Shaping a minibinder against a Rhodomicrobium response regulator receiver

The binder covers a surface made mainly of one target helix and the loops beside it, where nonpolar side chains lie next to a run of acidic ones. The target is a response regulator receiver from Rhodomicrobium, and the binder is a helical protein of 73 residues. Every structure and outcome here is computed, and none is measured.

Target sequence: MRASLPTEPASERDDLKAENPIEGVRVFFVEDEVLVAMLMEDFLEELGCVVAASAHRVGAALQKIEQVKFDVAVLDINVAGETVTPVAEELERRSIPFIFASGYCGNVLDDRFAGRPLLIKPFGQADLAAALLKALAKPAE

Starting binder sequence: QRNEEMYRRGLRVWEKRKRRLRRRRGRGASERDREFERYMDAKLERARSSSFAGQWQVLREMARLFVEHVRQQ

Modelled complex:
């Protein structure tokens, strides 16, 4: 069988895929402020992502992680007065990539997470996309 | 440009939230709900001329006020 000669032009398939590398990516996020959570949904939907689930509390987030499949998470560092550390630890155990969102620069959880992408509120859609892509490019190990 | 985009998103988000509230409470909104919605509409409209960060903070304040309003039901 004559394979690959002439090969199909790569442009035919690459052009149709467009330069939207997070299309269809399933996102889970933790955010306690309802209108900010809806803003997050709006950003993600416009990026072509799927909002797999969201949670407003650390405990609910831990339950959702067991119930829902997703590709990446966005974790607000402070969720209704609780630190998000237990959620980050569970995602590490499951080798699921994640990013943090914070209201203040340098408001870090723990040196363990220093390599994770960090979004400083307020952020825009492009900032969110860049952070998600960075997280997805580092395979969870 | 960035400010106007954020304002339009805030408006879209607030309209969606209003619709969800109306569905949960049935077809008629109480006068208290209408007054609250008008107050929130005006707050968001005044934020149109604010900085990007200011508009974000208005959405945060609106979220807090919304939860308080619902809890008083």
């Amino acid at each position: 069988m004559r394979a690959s000669l002439p090969t199909e032009p790569a442009s035919e398939r690459d052009d149709l895929k467009a330069e939207n590398p997070i299309e269809g990516v399933r996102v889970f996020f933790v955010e306690d402020e309802v209108l900010v959570a809806m803003l997050m949904e709006d950003f993600l939907e416009e990026l072509g992502c799927v909002v797999a689930a969201s949670a407003h509390r650390v405990g609910a987030a831990l339950q959702k992680i067991e119930q829902v499949k997703f590709d990446v998470a966005v974790l607000d560092i402070n969720v209704a007065g609780e630190t998000v550390t237990p959620v980050a630890e569970e995602l590490e155990r499951r080798s699921i990539p994640f990013i943090f969102a914070s209201g203040y620069c340098g408001n870090v959880l723990d040196d363990r997470f220093a390599g994770r992408p960090l979004l400083i509120k307020p952020f825009g859609q492009a900032d969110l996309a860049a952070a998600l892509l960075k997280a997805l490019a580092k395979p969870a190990e | 440009q960035r400010n106007e985009e954020m304002y339009r998103r805030g408006l879209r988000v607030w309209e969606k939230r209003k619709r969800r509230l109306r569905r949960r409470r049935g077809r008629g909104a109480s006068e208290r709900d209408r007054e609250f919605e008008r107050y929130m509409d005006a707050k968001l409209e005044r934020a149109r001329s604010s900085s990007f960060a200011g508009q974000w903070q208005v959405l945060r304040e609106m979220a807090r006020l919304f939860v308080e309003h619902v809890r008083q039901q």

At the start, the binder's first helix lies across target L35, M38 and L39 and forms salt bridges with target D42, E45 and E46. Its third helix reaches target E33, L35 and the loop holding P122 and F123. Each variant is built on, and compared with, the best design so far.

Is predicted binding preserved in the variant with F52W and R60M? Result: No, it is greatly reduced. In the third helix, binder F52 rests against target P122 and F123, while binder R60 pairs with target E33. Tryptophan adds bulk and methionine removes the charge, so either could be responsible. The variant has no reliable placement on the target, and the starting design stays.

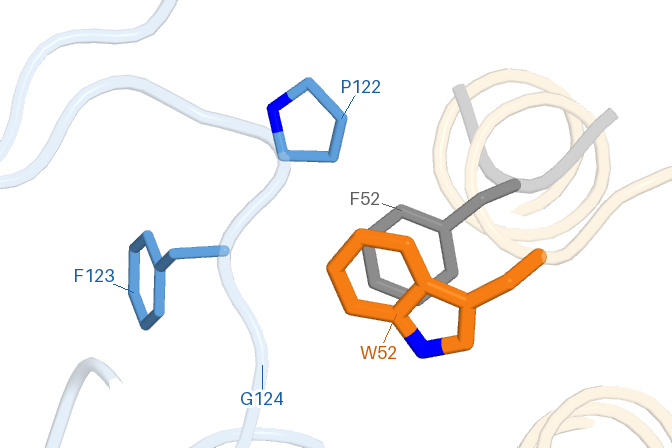
F52W beside target P122, F123 and G124, with the old side chain gray, the new one orange and target residues blue. In every panel, a dashed line is a polar contact in that particular model; the text follows the consensus of the predictions, so the two can differ.

What happens to binding when the binder carries R2F, K16D and R17F? Result: Predicted binding deteriorates sharply. Along the first helix, binder R2 pairs with target D127, K16 pairs with target E45, and R17 lies against target V34, L35 and M38. No dependable complex emerges. Losing three positive charges and adding a negative one plausibly suits this acidic surface poorly.

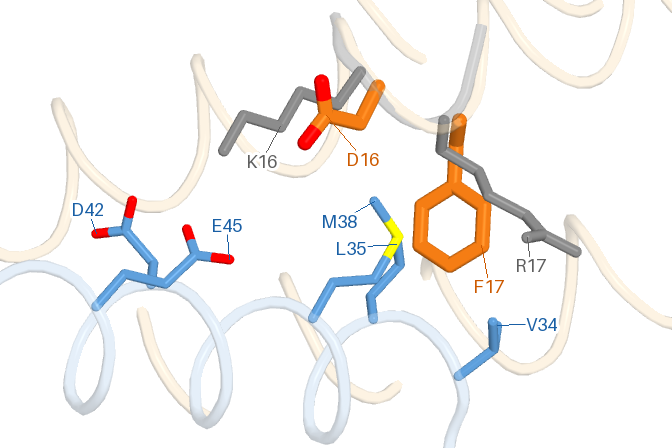
R17F and K16D laid onto the earlier pose, with target V34, L35, M38, D42 and E45.

Does the pair R9A and R12L improve or worsen binding? Result: It worsens predicted binding greatly. Binder R9 covers target L39 and F43, forms salt bridges with D42 and E46, and hydrogen bonds to Q125. Binder R12 also pairs with D42. Afterward the binder shifts, with A9 touching only Q125 and L12 leaning on E46. Losing both charge pairing and nonpolar cover probably explains the drop, though the two substitutions cannot be judged separately.

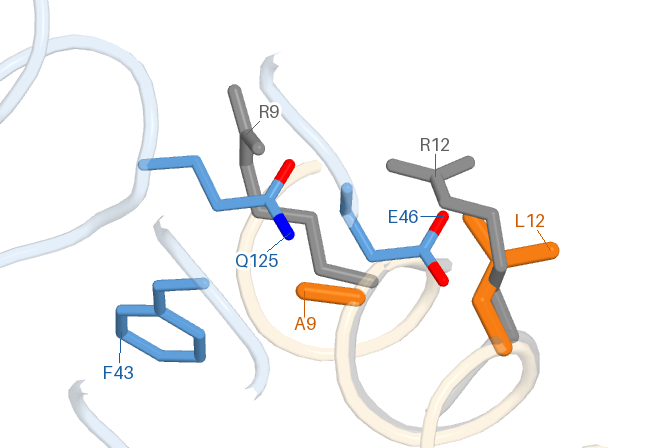
R9A and R12L with target F43, E46 and Q125, the old binder laid onto the new pose.

F52Y with A63M: keep or toss? Result: Toss; predicted binding is much worse. Tyrosine adds a hydroxyl to the ring that meets target P122 and F123, and methionine lengthens the small binder side chain facing target E33 and L35. The model cannot settle on a bound arrangement, so there are no new contacts to explain the loss.

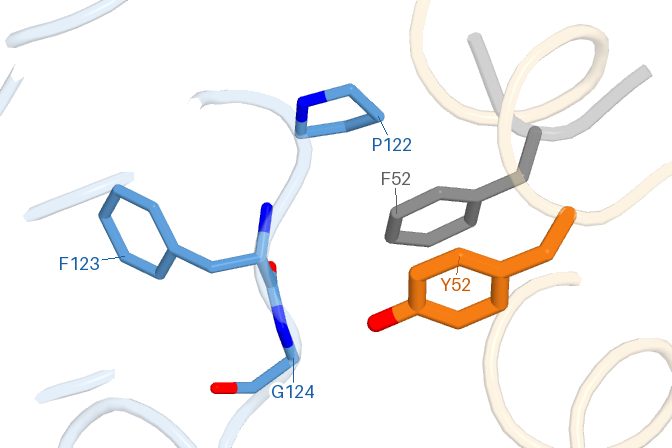
F52Y beside target P122, F123 and G124.

Where does the variant with V13Y and R20F land relative to the best design so far? Result: Far below it in predicted binding. Binder V13 sits against target L35 and M38, while binder R20 only grazes target M38 and E41. With aromatic rings at both positions, no convincing complex forms. Crowding at position 13 is one possible cause.

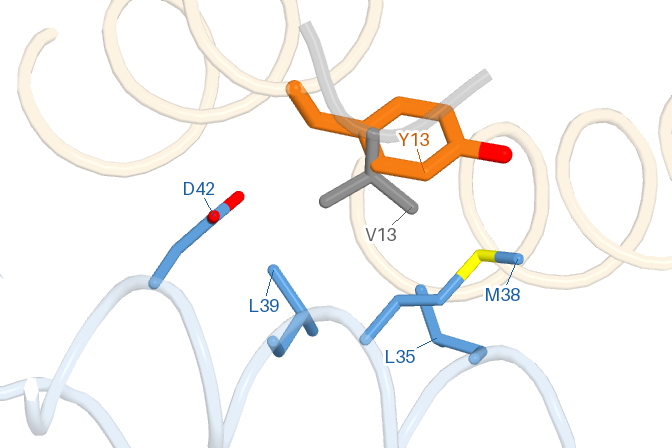
V13Y beside target L35, M38, L39 and D42.

In the computational model, does N3Y tighten or loosen the complex? Result: It loosens the complex. Binder N3, near the start of the first helix, has no lasting contact with the target, whereas Y3 lies against target P122. The binder shifts, bringing its R2 and M6 to P122 too, but the salt bridges from binder R12 to target D42 and from binder K16 to target E45 disappear. The new contacts apparently do not repay those losses.

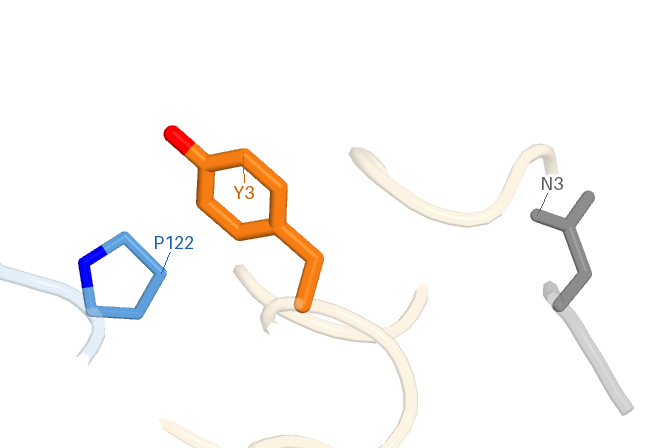
N3Y with target P122, the old binder laid onto the new pose.

Is predicted binding preserved with V13H, R60D and M62L? Result: No, it falls steeply. Histidine brings a polar ring to the spot beside target L35 and M38, aspartate reverses the charge facing target E33, and leucine reshapes a binder contact with L35. Repulsion from E33 is a reasonable suspect, but the variant finds no trustworthy position in which to check it.

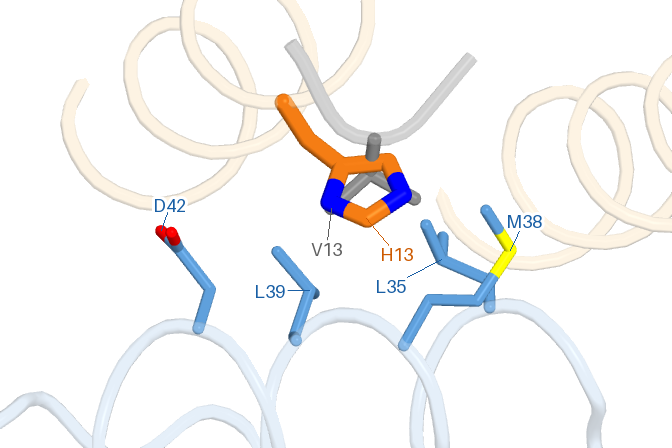
V13H beside target L35, M38, L39 and D42.

What happens to binding when the binder carries R2M, R60K and A63M? Result: Predicted binding improves, and all three substitutions are carried forward. The binder shifts. Its M63 spans target V34, L35 and M38, where alanine reached E33 and L35. Binder K60 lies along E33 and L35 without arginine's salt bridge, and binder M2 brushes target P122 instead of pairing with D127. Target D42 trades binder R9 and R12 for K16 and R17.

Wider nonpolar coverage may explain the gain, but no single substitution can claim it. A63M also appeared in the much weaker variant with F52Y, so its company seems to matter.

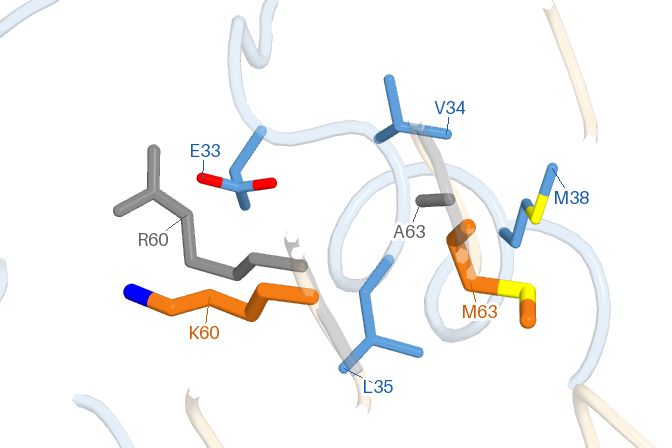
A63M and R60K with target E33, V34, L35 and M38, the old binder laid onto the new pose.

Does the pair N3L and K16E improve or worsen binding? Result: It worsens predicted binding by a wide margin. Binder L3 gains only a faint contact with target P122. Binder K16 now pairs with both target D42 and E45, whereas E16 makes no lasting contact, and binder R17 loses its salt bridge to D42 as well. Charge repulsion is a likely contributor, consistent with the earlier variant containing K16D, though neither reversal is tested alone.

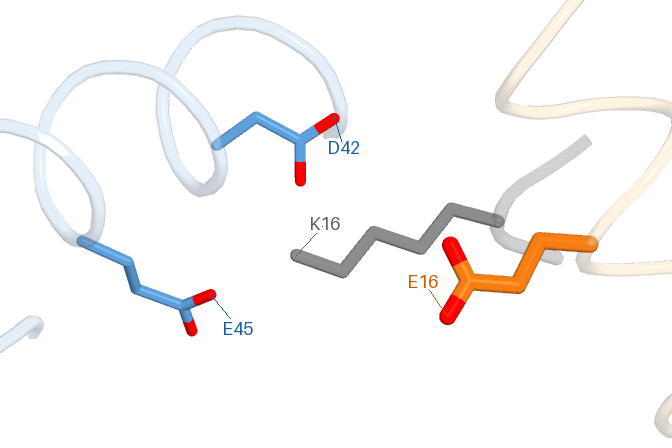
K16E beside target D42 and E45.

N3Y, this time alongside M2, K60 and M63: keep or toss? Result: Keep; predicted binding improves, and this becomes the best design so far. Where binder N3 had no lasting contact, Y3 just reaches target Y104. Binder M2 also settles against Y104, while binder M63 loses target V34. The tyrosine may help by positioning the methionine next to it. The same substitution hurt the starting design, so its value depends on the rest of the binder.

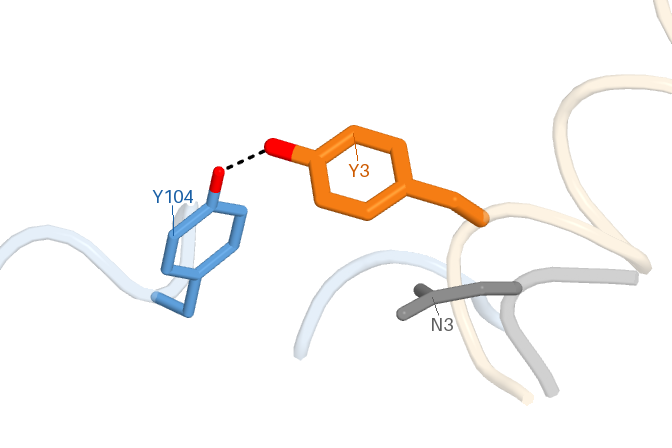
N3Y with target Y104, the old binder laid onto the new pose.

Where does the variant with W56Y and K60Q land relative to the best design so far? Result: About on par in predicted binding, so it is not adopted. Binder Y56 lies against target L35 just as tryptophan does. Binder Q60 keeps lysine's contacts with target E33 and L35 and adds a hydrogen bond to E33. This suggests that a neutral hydrogen bond donor can serve at position 60, at least in this pairing.

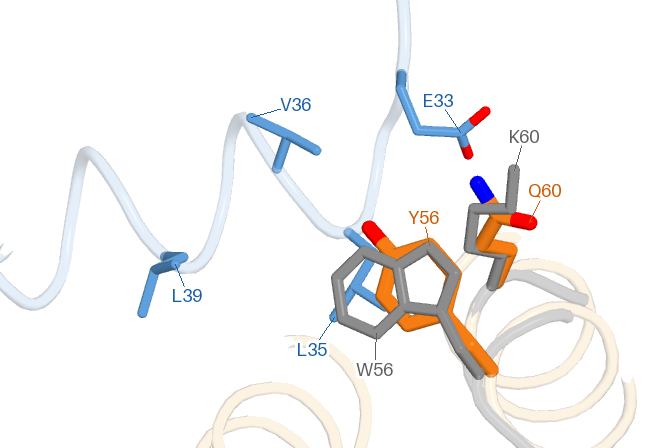
W56Y and K60Q beside target E33, L35, V36 and L39.

In the model, does V13I tighten or loosen the complex? Result: It loosens the complex. Binder V13 now touches target L35, M38 and L39, but the larger isoleucine keeps only L35 and M38. Binder M2 loses target Y104, and binder R9 exchanges a hydrogen bond to the backbone of target F123 for a salt bridge with E46. One extra carbon seems enough to disturb how the helix sits.

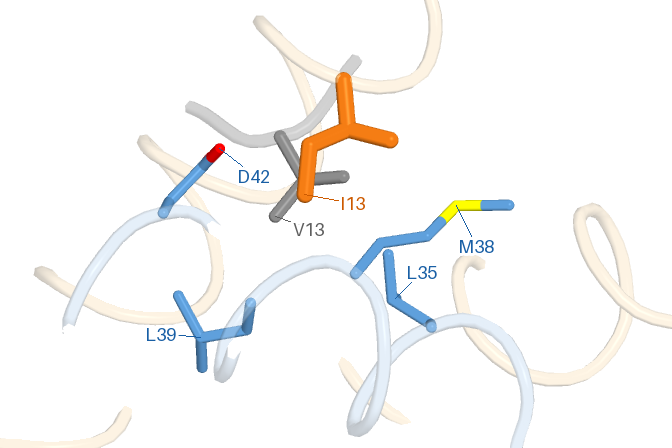
V13I beside target L35, M38, L39 and D42.

Is predicted binding preserved in the G10P variant? Result: No, it is severely reduced. Binder G10 lies within the first helix and makes only glancing contact with target L35. With proline there, no credible complex is found. Proline cannot donate a backbone hydrogen bond, so it probably distorts the helix that carries much of the interface.

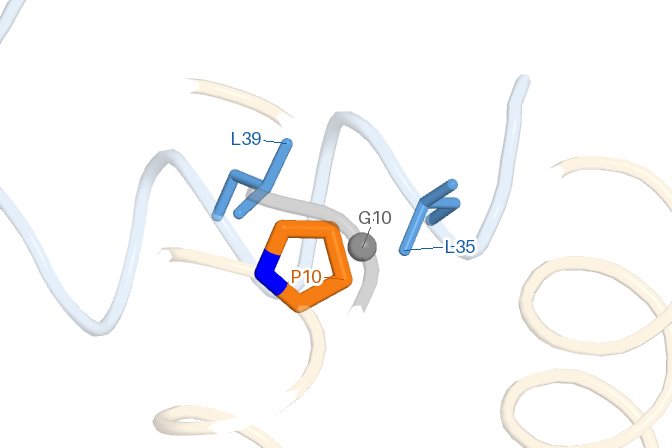
G10P beside target L35 and L39.

What happens to binding when the binder carries V13H alone? Result: Predicted binding deteriorates. Binder H13 keeps target M38 and hydrogen bonds to target D42, but gives up valine's contacts with L35 and L39. The binder shifts, and its M2 leaves target Y104. A new hydrogen bond appears to be a poor trade for a close nonpolar fit here.

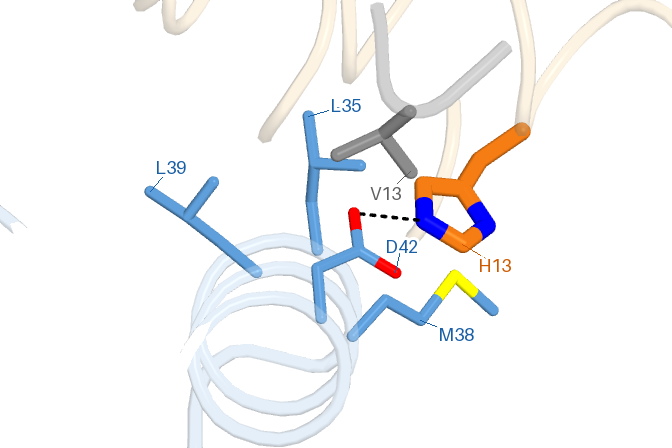
V13H beside target L35, M38, L39 and D42.

Does the pair V13I and R17K improve or worsen binding? Result: It worsens predicted binding. Binder I13 again loses target L39. Binder K17 still touches target M38 but lacks arginine's salt bridge to D42, despite keeping the charge. V13I is unfavorable by itself, so lysine offers no rescue, and its own cost is uncertain.

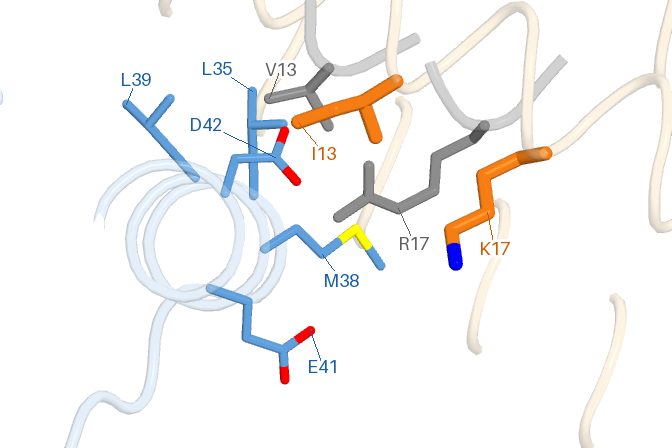
V13I and R17K beside target L35, M38, L39, E41 and D42.

M2A: keep or toss? Result: Toss; predicted binding is far worse. Binder M2 touches both target Y104 and P122, while alanine reaches only P122. Farther along the helix, binder R9 loses target L39 and its hydrogen bond to the F123 backbone. The long methionine probably steadies this end of the helix against the target's loops.

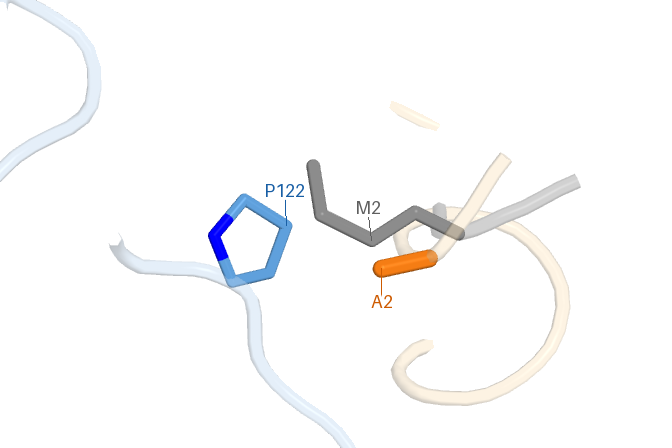
M2A with target P122, the old binder laid onto the new pose.

Where does the variant with R9H and W56Y land relative to the best design so far? Result: Above it in predicted binding, and both substitutions are kept. Binder H9 retains arginine's contacts with target L39 and F43, without the hydrogen bond to the F123 backbone, and binder Y56 stays on target L35. Elsewhere, binder R12 meets target F43, binder K16 adds a salt bridge to target E46, and binder K60 forms one with target E33, while binder V13 loses L35. The gain may come from these neighbors settling differently, and neither substitution is tested alone.

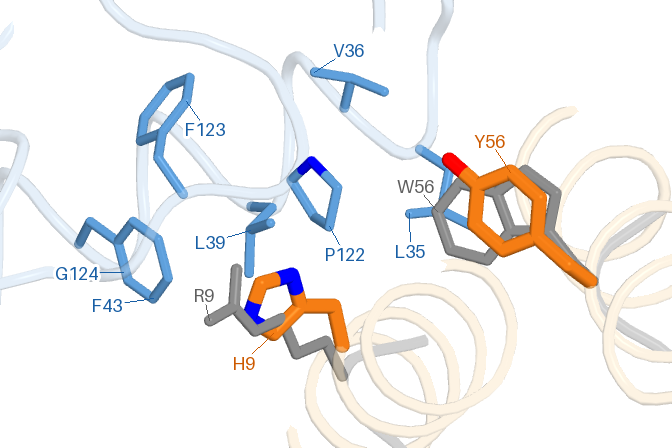
R9H and W56Y beside target L35, V36, L39, F43, P122, F123 and G124.

This last variant is the best overall. It carries R2M, N3Y, R9H, W56Y, R60K and A63M, and it is predicted to bind far better than the starting design, with a confidently modelled interface.

Final binder sequence: QMYEEMYRHGLRVWEKRKRRLRRRRGRGASERDREFERYMDAKLERARSSSFAGQYQVLKEMMRLFVEHVRQQ

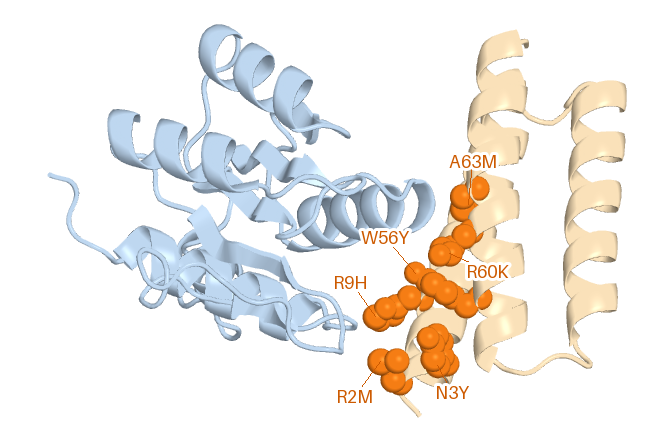
The final complex, with the target pale blue, the binder pale orange and side chains that differ from the start as orange spheres.

The predictions favor a binder that covers this target's nonpolar side chains and meets the surrounding acids with positive ones. On the first helix, they favor methionine at position 2 against target Y104 and P122, with tyrosine beside it once M2, K60 and M63 are present. Position 9 suits a side chain that can cover target L39 and F43, as histidine and arginine do, and position 13 suits compact valine against target M38 and L39. Binder R12, K16 and R17 answer target D42, E45 and E46. On the third helix, the favored design places an aromatic ring at 56 against target L35, a hydrogen bond donor such as lysine at 60 toward target E33, and methionine at 63 across L35 and M38.

The predictions argue against shortening position 2 to alanine, enlarging position 13 or putting proline at 10. Acids at 16 or 60 and replacements for binder F52 also fare badly, though only in combination with other substitutions. Because N3Y changes its predicted effect as the binder changes, each preference is best rechecked in the design that will carry it.